# Reading a minibinder interface on dihydrofolate reductase

An arginine on a helix, with a long, positively charged side chain, stands out at this site on Streptobacillus dihydrofolate reductase. Other charged residues and several leucines lie nearby. Facing them is a 69-residue binder with two helices joined by a loop.

Target sequence: MIHIVVAVGENNEIGKDNKMLWHNSEELRFFRKLTLNHKIVMGKNTYLSIGRPLDLRENIVISTTLEENEDIYVLRNIDKILEKYVDSDEIIYVIGGENIYKQFLKYTEKIYLSKIDGKFPDADRYFPSINYDEYSTEVVNYNTFKLYIYTRRKDE

Starting binder: SIEERLERLAKEMIDLEGQAVELGPSPSGEDEYNAIYNIPENNPEIAARKRALLRRYQAAVAEYKRLKR

Predicted complex (target, then binder):
Amino acid sequence: MIHIVVAVGENNEIGKDNKMLWHNSEELRFFRKLTLNHKIVMGKNTYLSIGRPLDLRENIVISTTLEENEDIYVLRNIDKILEKYVDSDEIIYVIGGENIYKQFLKYTEKIYLSKIDGKFPDADRYFPSINYDEYSTEVVNYNTFKLYIYTRRKDE
Amino acid sequence: SIEERLERLAKEMIDLEGQAVELGPSPSGEDEYNAIYNIPENNPEIAARKRALLRRYQAAVAEYKRLKR
């Protein structure tokens, strides 16, 4: 099963110059708790922005240019992820950026979307629009953000 | 139980990372995901506090790996 996890501003902003636009410790703790001991998938620019592999997660980077090493797995495209995980009971988390979210969106069973208060007009990266008719929605209120959980509706 | 110990270790790692973020970004402006590894060169008091957090964090990571297969 492929899940997306993303934090967005009020206008679906996710970044500027490959960096986060906000500081929210509660959301960061949610992200760490959700993804701990799972496989995480990201693009090259997201990996470079984080600066090192996240501990206690299997870090998978989609890149045509990065070299694999002992700390990260590198795939040249998403095809092997789709082949292995779309129908698997193992959950893999897609953590960004914009291009990677766009590529995974139609295969994603569940989206964890943290809505951060604020508008960020200088943003240059956005989370793609979703067709809400395809998903059921659960809302969870945290102290500093709202979590929207979109679960893909089963086929008829 | 092993599962309870793993949960306590995971909570400890998250709490230590949060404390490192609260000590603030170093002069480098490091991403929050890695704040616990960002030890400032020019602030000995903050550096000592972050090293103490990092030692506890790395011990928790090592124990988590030992208990997890």

Every structure and binding verdict here comes from computation rather than experiment. Each mutant is made from, and compared with, the best design so far.

## Y57A and V61L

Problem: What happens when the binder's second helix loses a tyrosine and gains a leucine?

Solution: The mutant is predicted to bind far worse. Y57 hydrogen-bonds to and rests against target D55, while V61 touches target L56. Alanine cannot make that bond, but the mutant has no reliable pose and neither edit can be blamed alone. Both are dropped.

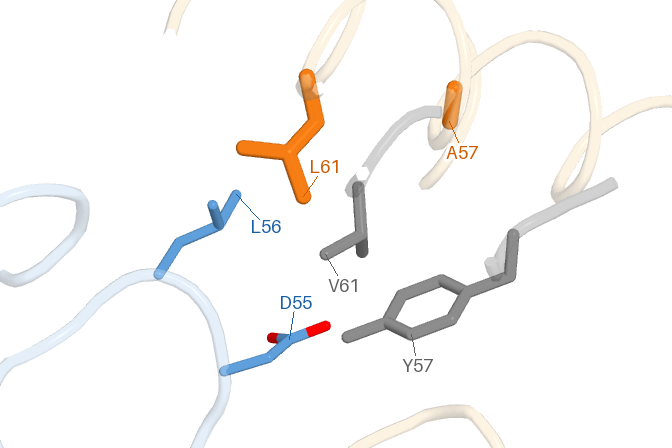
Y57A and V61L by target D55 and L56, with old side chains gray, new ones orange and target residues blue. The close-ups each come from a single predicted structure, whose polar contacts are dashed; some don't hold up in repeat predictions, and the text doesn't count them.

## K65H

Problem: Can histidine replace lysine further along that helix?

Solution: The modelled interaction gets weaker, so K65 stays. Lysine lies against target L56, probably using its flexible carbon chain. A shorter, stiffer histidine may fit less well, though its placement is uncertain.

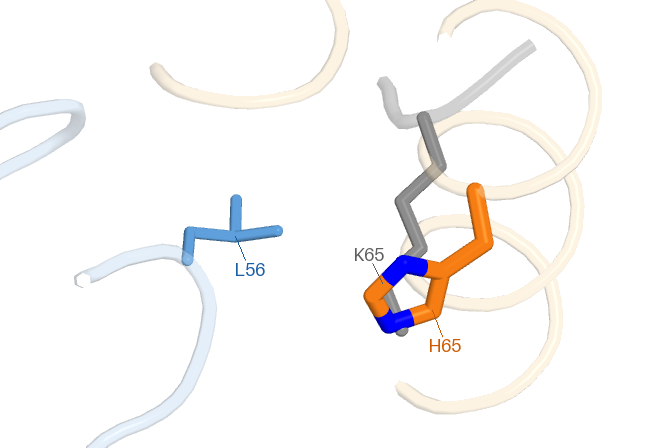
K65H by target L56.

## D31N

Problem: What if an aspartate in the binder's loop becomes a neutral amide?

Solution: This mutant is predicted to bind better and becomes the best design so far. D31 only grazes target S49, whereas N31 meets S49 and I50 and hydrogen-bonds to the I50 backbone. Asparagine can donate a hydrogen bond, which may explain the gain. Binder N34 also gains a bond to target R52's backbone, while binder Y33 leaves target L54.

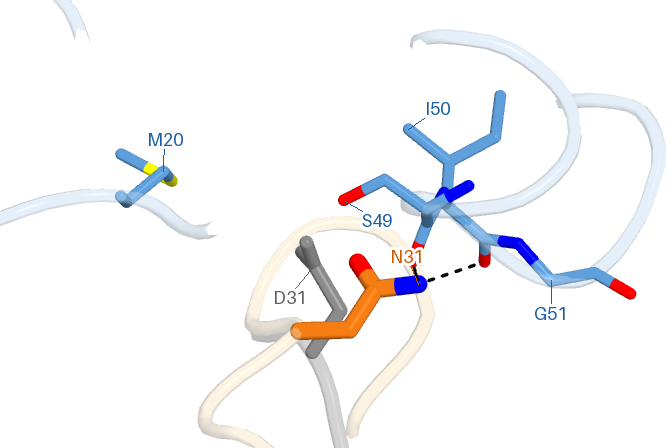
D31N by target M20, S49, I50 and G51.

## E17Y and E32A

Problem: How does the binder fare without two glutamates, one in the first helix and one in the loop?

Solution: Predicted binding is worse, and both edits are discarded. Y17 touches target L28 and R32 but lacks E17's salt bridge to R32. Binder A32 touches target M20 and L28 but loses the glutamate's hydrogen bonds to target H23 and R32. New contacts elsewhere apparently fail to compensate.

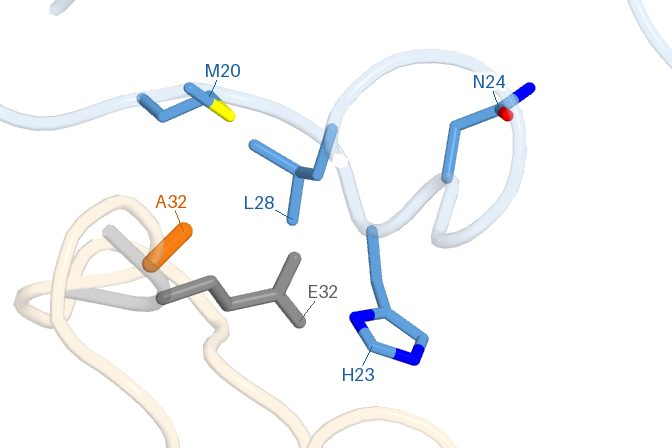
E32A by target M20, H23, N24 and L28.

## Y37W and Y57N

Problem: Can a larger ring in the loop and a small amide in the second helix replace two tyrosines?

Solution: The modelled interaction gets much weaker, and both tyrosines stay. Each hydrogen-bonds to target D55, and Y37 also bonds to target R52. Changing both may dismantle this polar cluster, but no dependable pose emerges to show how.

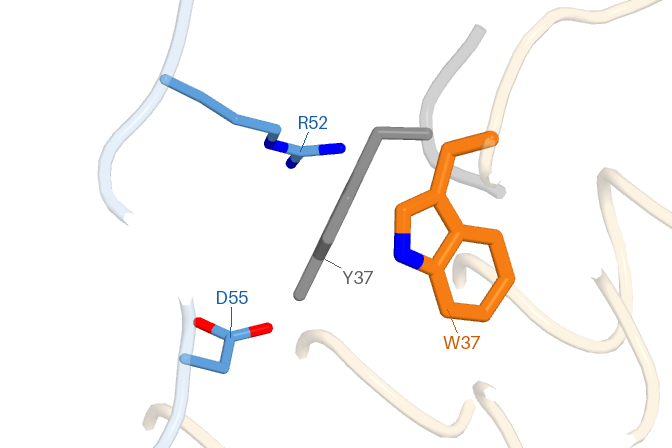
Y37W by target R52 and D55.

## Y37F

Problem: What follows from removing just the hydroxyl of binder Y37?

Solution: The mutant is predicted to bind much worse and is set aside. F37 still leans on target R52, but loses both hydrogen bonds and the contact with target D55. Binder N34 also loses its bond to R52's backbone. The hydroxyl appears to hold this region together.

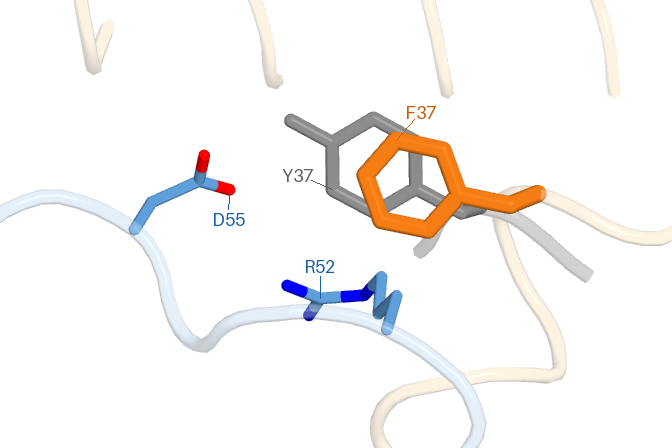
Y37F by target R52 and D55.

## S28T and R55A

Problem: What do a threonine in the binder's loop and an alanine in its second helix bring?

Solution: The modelled interaction gets stronger, and both edits are carried forward. Neither position touches the target consistently, before or after, so contacts explain neither the gain nor which edit supplies it.

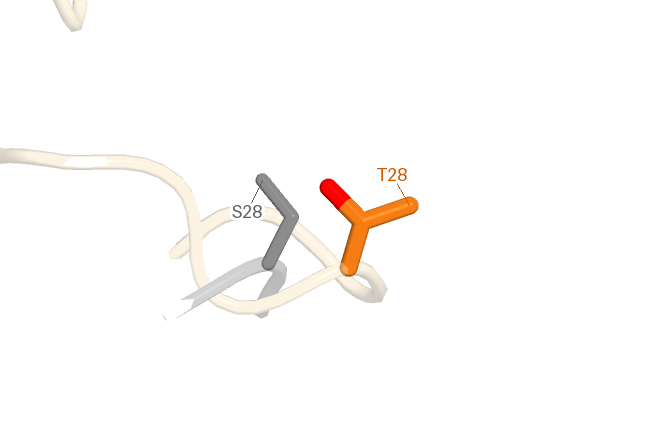
S28T, with no target residue near enough to draw.

## E17D and E32R

Problem: What if one binder glutamate is shortened and another gives way to a positive charge?

Solution: This pair is predicted to bind worse and is dropped. D17 keeps the salt bridge to target R32 but loses the snug contact. The new arginine reaches target M20 and W22, bonding to W22's backbone, yet gives up hydrogen bonds to target H23 and R32. Either edit could be responsible.

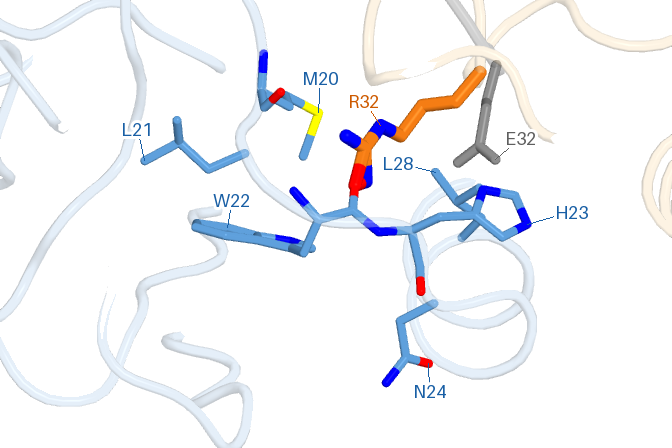
E32R by target M20, W22, H23 and L28.

## Y64E

Problem: Can an acid replace a ring late in the binder's second helix?

Solution: The modelled interaction weakens greatly, so Y64 remains. Tyrosine covers target L36, N37 and L56 and hydrogen-bonds to N37. Glutamate retains only L56, and the binder's loop loses bonds to target R32 and I50. A broad ring probably suits these leucines better than a charge.

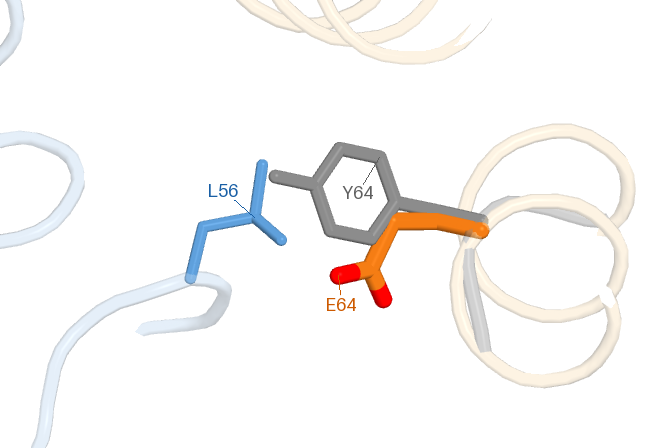
Y64E by target L56, with the old binder laid onto the new pose.

## E32L

Problem: How does a greasy side chain do in place of the loop glutamate?

Solution: Predicted binding is far worse, and the edit is rejected. Binder E32 touches target H23 and L28, hydrogen-bonds to H23, and bonds through its backbone to target R32. Leucine has no polar tip and may also disturb the loop, though the mutant's pose is too uncertain to tell.

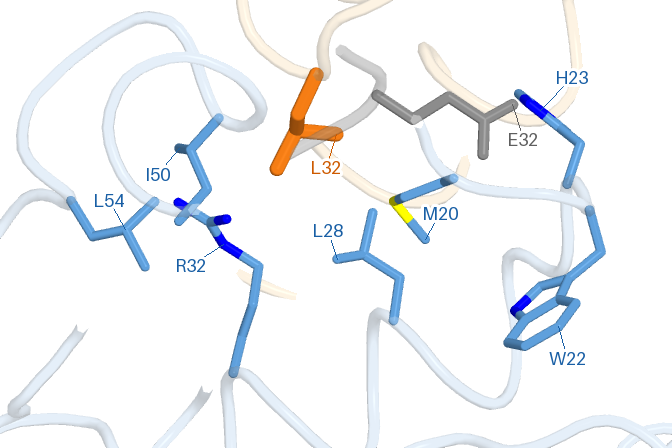
E32L by target M20, H23, L28 and R32.

## Y57R

Problem: Can arginine take over from binder Y57?

Solution: The mutant is predicted to bind far worse, with no trustworthy pose, and Y57 stays. Arginine could in principle pair with target D55. Yet it fares poorly, as do the mutants carrying alanine or asparagine here, suggesting that tyrosine's rigid ring and hydroxyl suit D55.

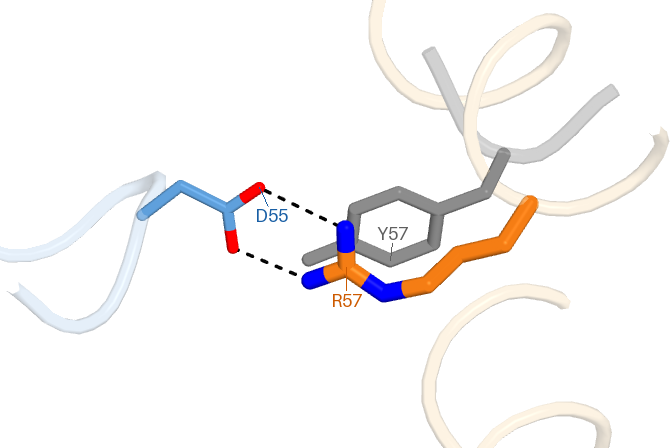
Y57R by target D55.

## M13Y and Y33L

Problem: What if the binder's first helix gains a ring while its loop loses one?

Solution: The modelled interaction gets far weaker, and neither edit is kept. M13 touches target L56, while Y33 nestles among target M20, L28, F31 and I50. Leucine may underfill that hydrophobic pocket, or tyrosine may crowd L56. Without a credible pose, both remain guesses.

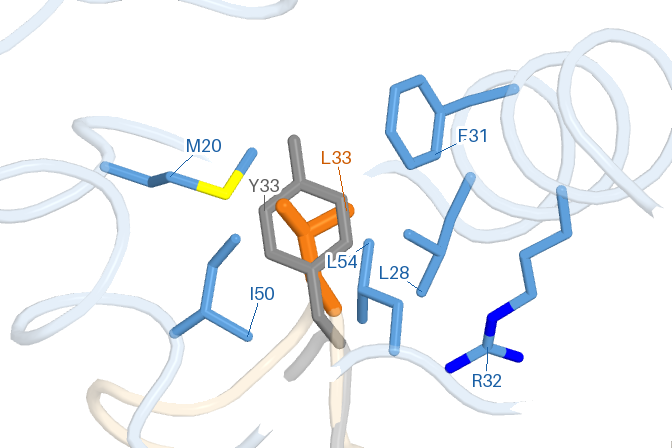
Y33L by target M20, L28, F31 and I50.

## V21F

Problem: What does a bulkier hydrophobic residue do in the binder's first helix?

Solution: It is predicted to bind better, and this mutant is now the best design so far. V21 hardly reaches target H23, S25 and R32, whereas F21 settles against H23, S25 and L28, probably filling spare room. Binder E22 gains a hydrogen bond to H23 as binder E32 releases H23 and L28. Binder K11 also comes near the like-charged target R29.

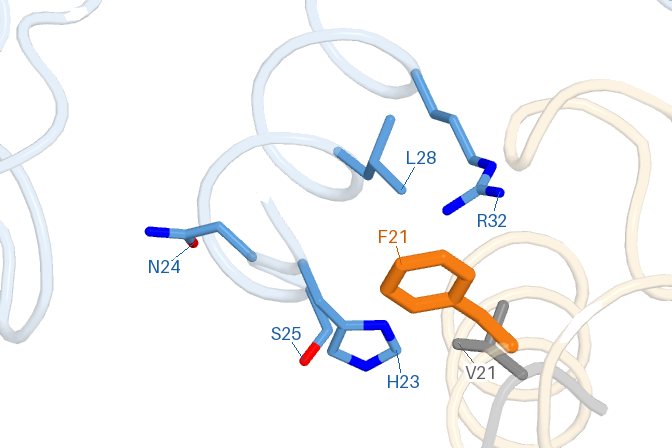
V21F by target H23, S25, L28 and R32.

## E32L and K68S

Problem: With F21 present, how do a loop leucine and a serine near the binder's end fare?

Solution: The mutant is predicted to bind much worse, cannot be placed reliably, and is discarded. Beforehand, binder E32 touches target M20 and keeps its backbone bond to target R32, while K68 merely brushes target N37. The earlier result makes leucine the likelier cause, even with the H23 bond already gone.

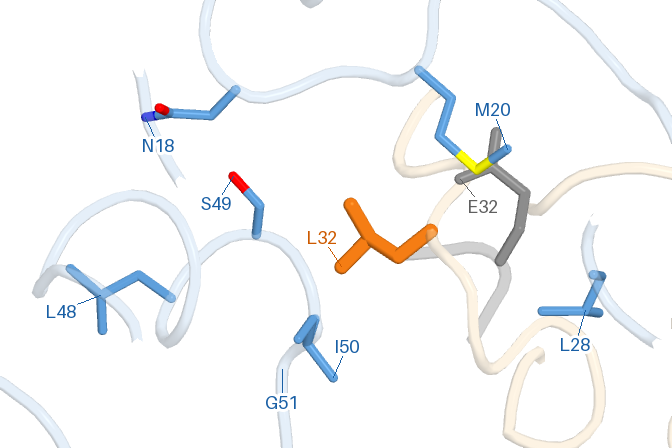
E32L by target M20, L28, S49 and I50.

## K11R and E17D

Problem: What comes of two edits that preserve charge in the binder's first helix?

Solution: The modelled interaction gets weaker, so both are dropped. Unlike K11, R11 stays clear of target R29, and D17 keeps its contact and salt bridge with target R32. Binder Y37, however, loses its hydrogen bond to target R52. That distant loss may matter, but the local contacts offer little explanation.

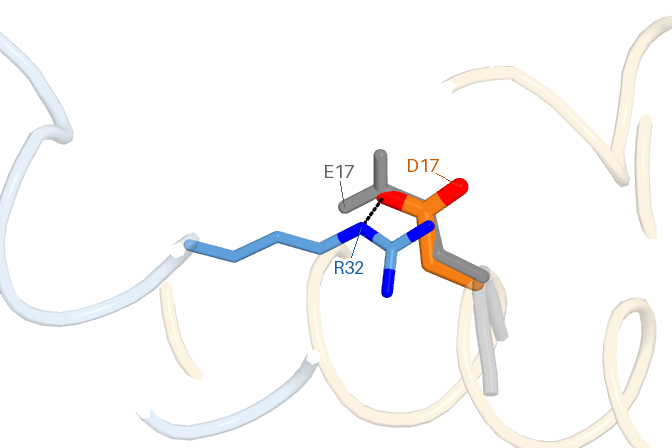
E17D by target R32.

## E22Q

Problem: What if binder E22 keeps its size but loses its charge?

Solution: Predicted binding is much worse, and E22 stays. Glutamate hydrogen-bonds to target H23 and S25, whereas glutamine holds only S25, and binder Y37 no longer rests against target D55. A carboxylate, with two accepting oxygens, seems better suited to serving both partners.

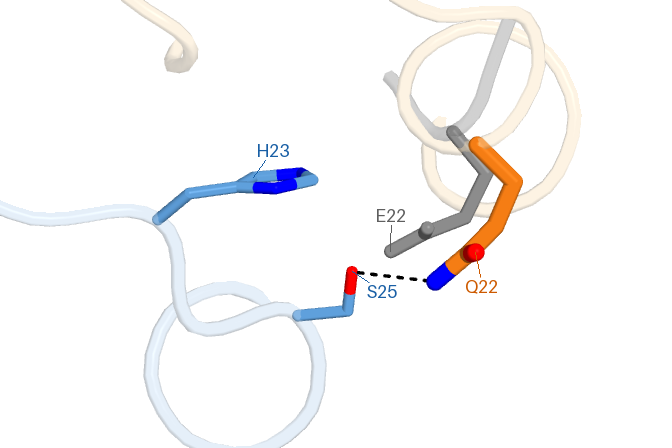
E22Q by target H23 and S25.

## What this target wants from a binder

The overall best design carries V21F, S28T, D31N and R55A. It has a confidently modelled interface and is predicted to bind far better than the start.

Final binder: SIEERLERLAKEMIDLEGQAFELGPSPTGENEYNAIYNIPENNPEIAARKRALLARYQAAVAEYKRLKR

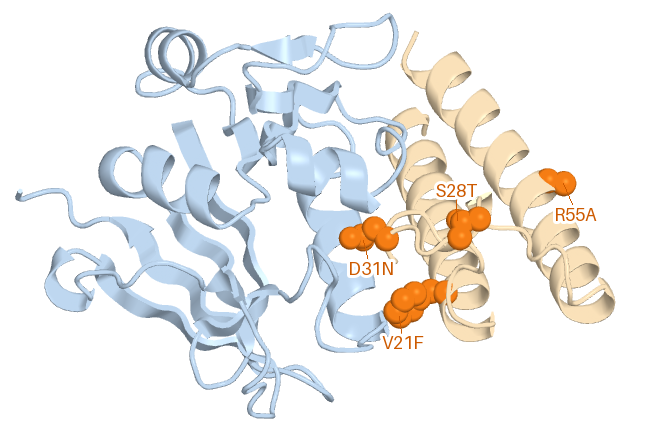
The final complex, with the target pale blue, the binder pale orange and changed side chains as orange spheres.

The predictions favor tyrosines at binder positions 37 and 57, offering hydroxyls to target D55 and, from Y37, to R52. They favor hydrophobic bulk from F21 against target H23, S25 and L28, and from Y64 on target L56, alongside M13, V61 and K65. Binder Y33 fills the pocket around target F31, though it is never edited alone.

Among polar residues, the models prefer a neutral N31 beside target I50 and an acidic E22 at target H23 and S25. Every mutant replacing binder E17, which pairs with target R32, or binder E32 is predicted to bind worse, although E17 only changes alongside other edits.

The predictions argue against removing Y37's hydroxyl, neutralizing E22, or placing leucine at binder position 32, arginine at 57, glutamate at 64 or histidine at 65.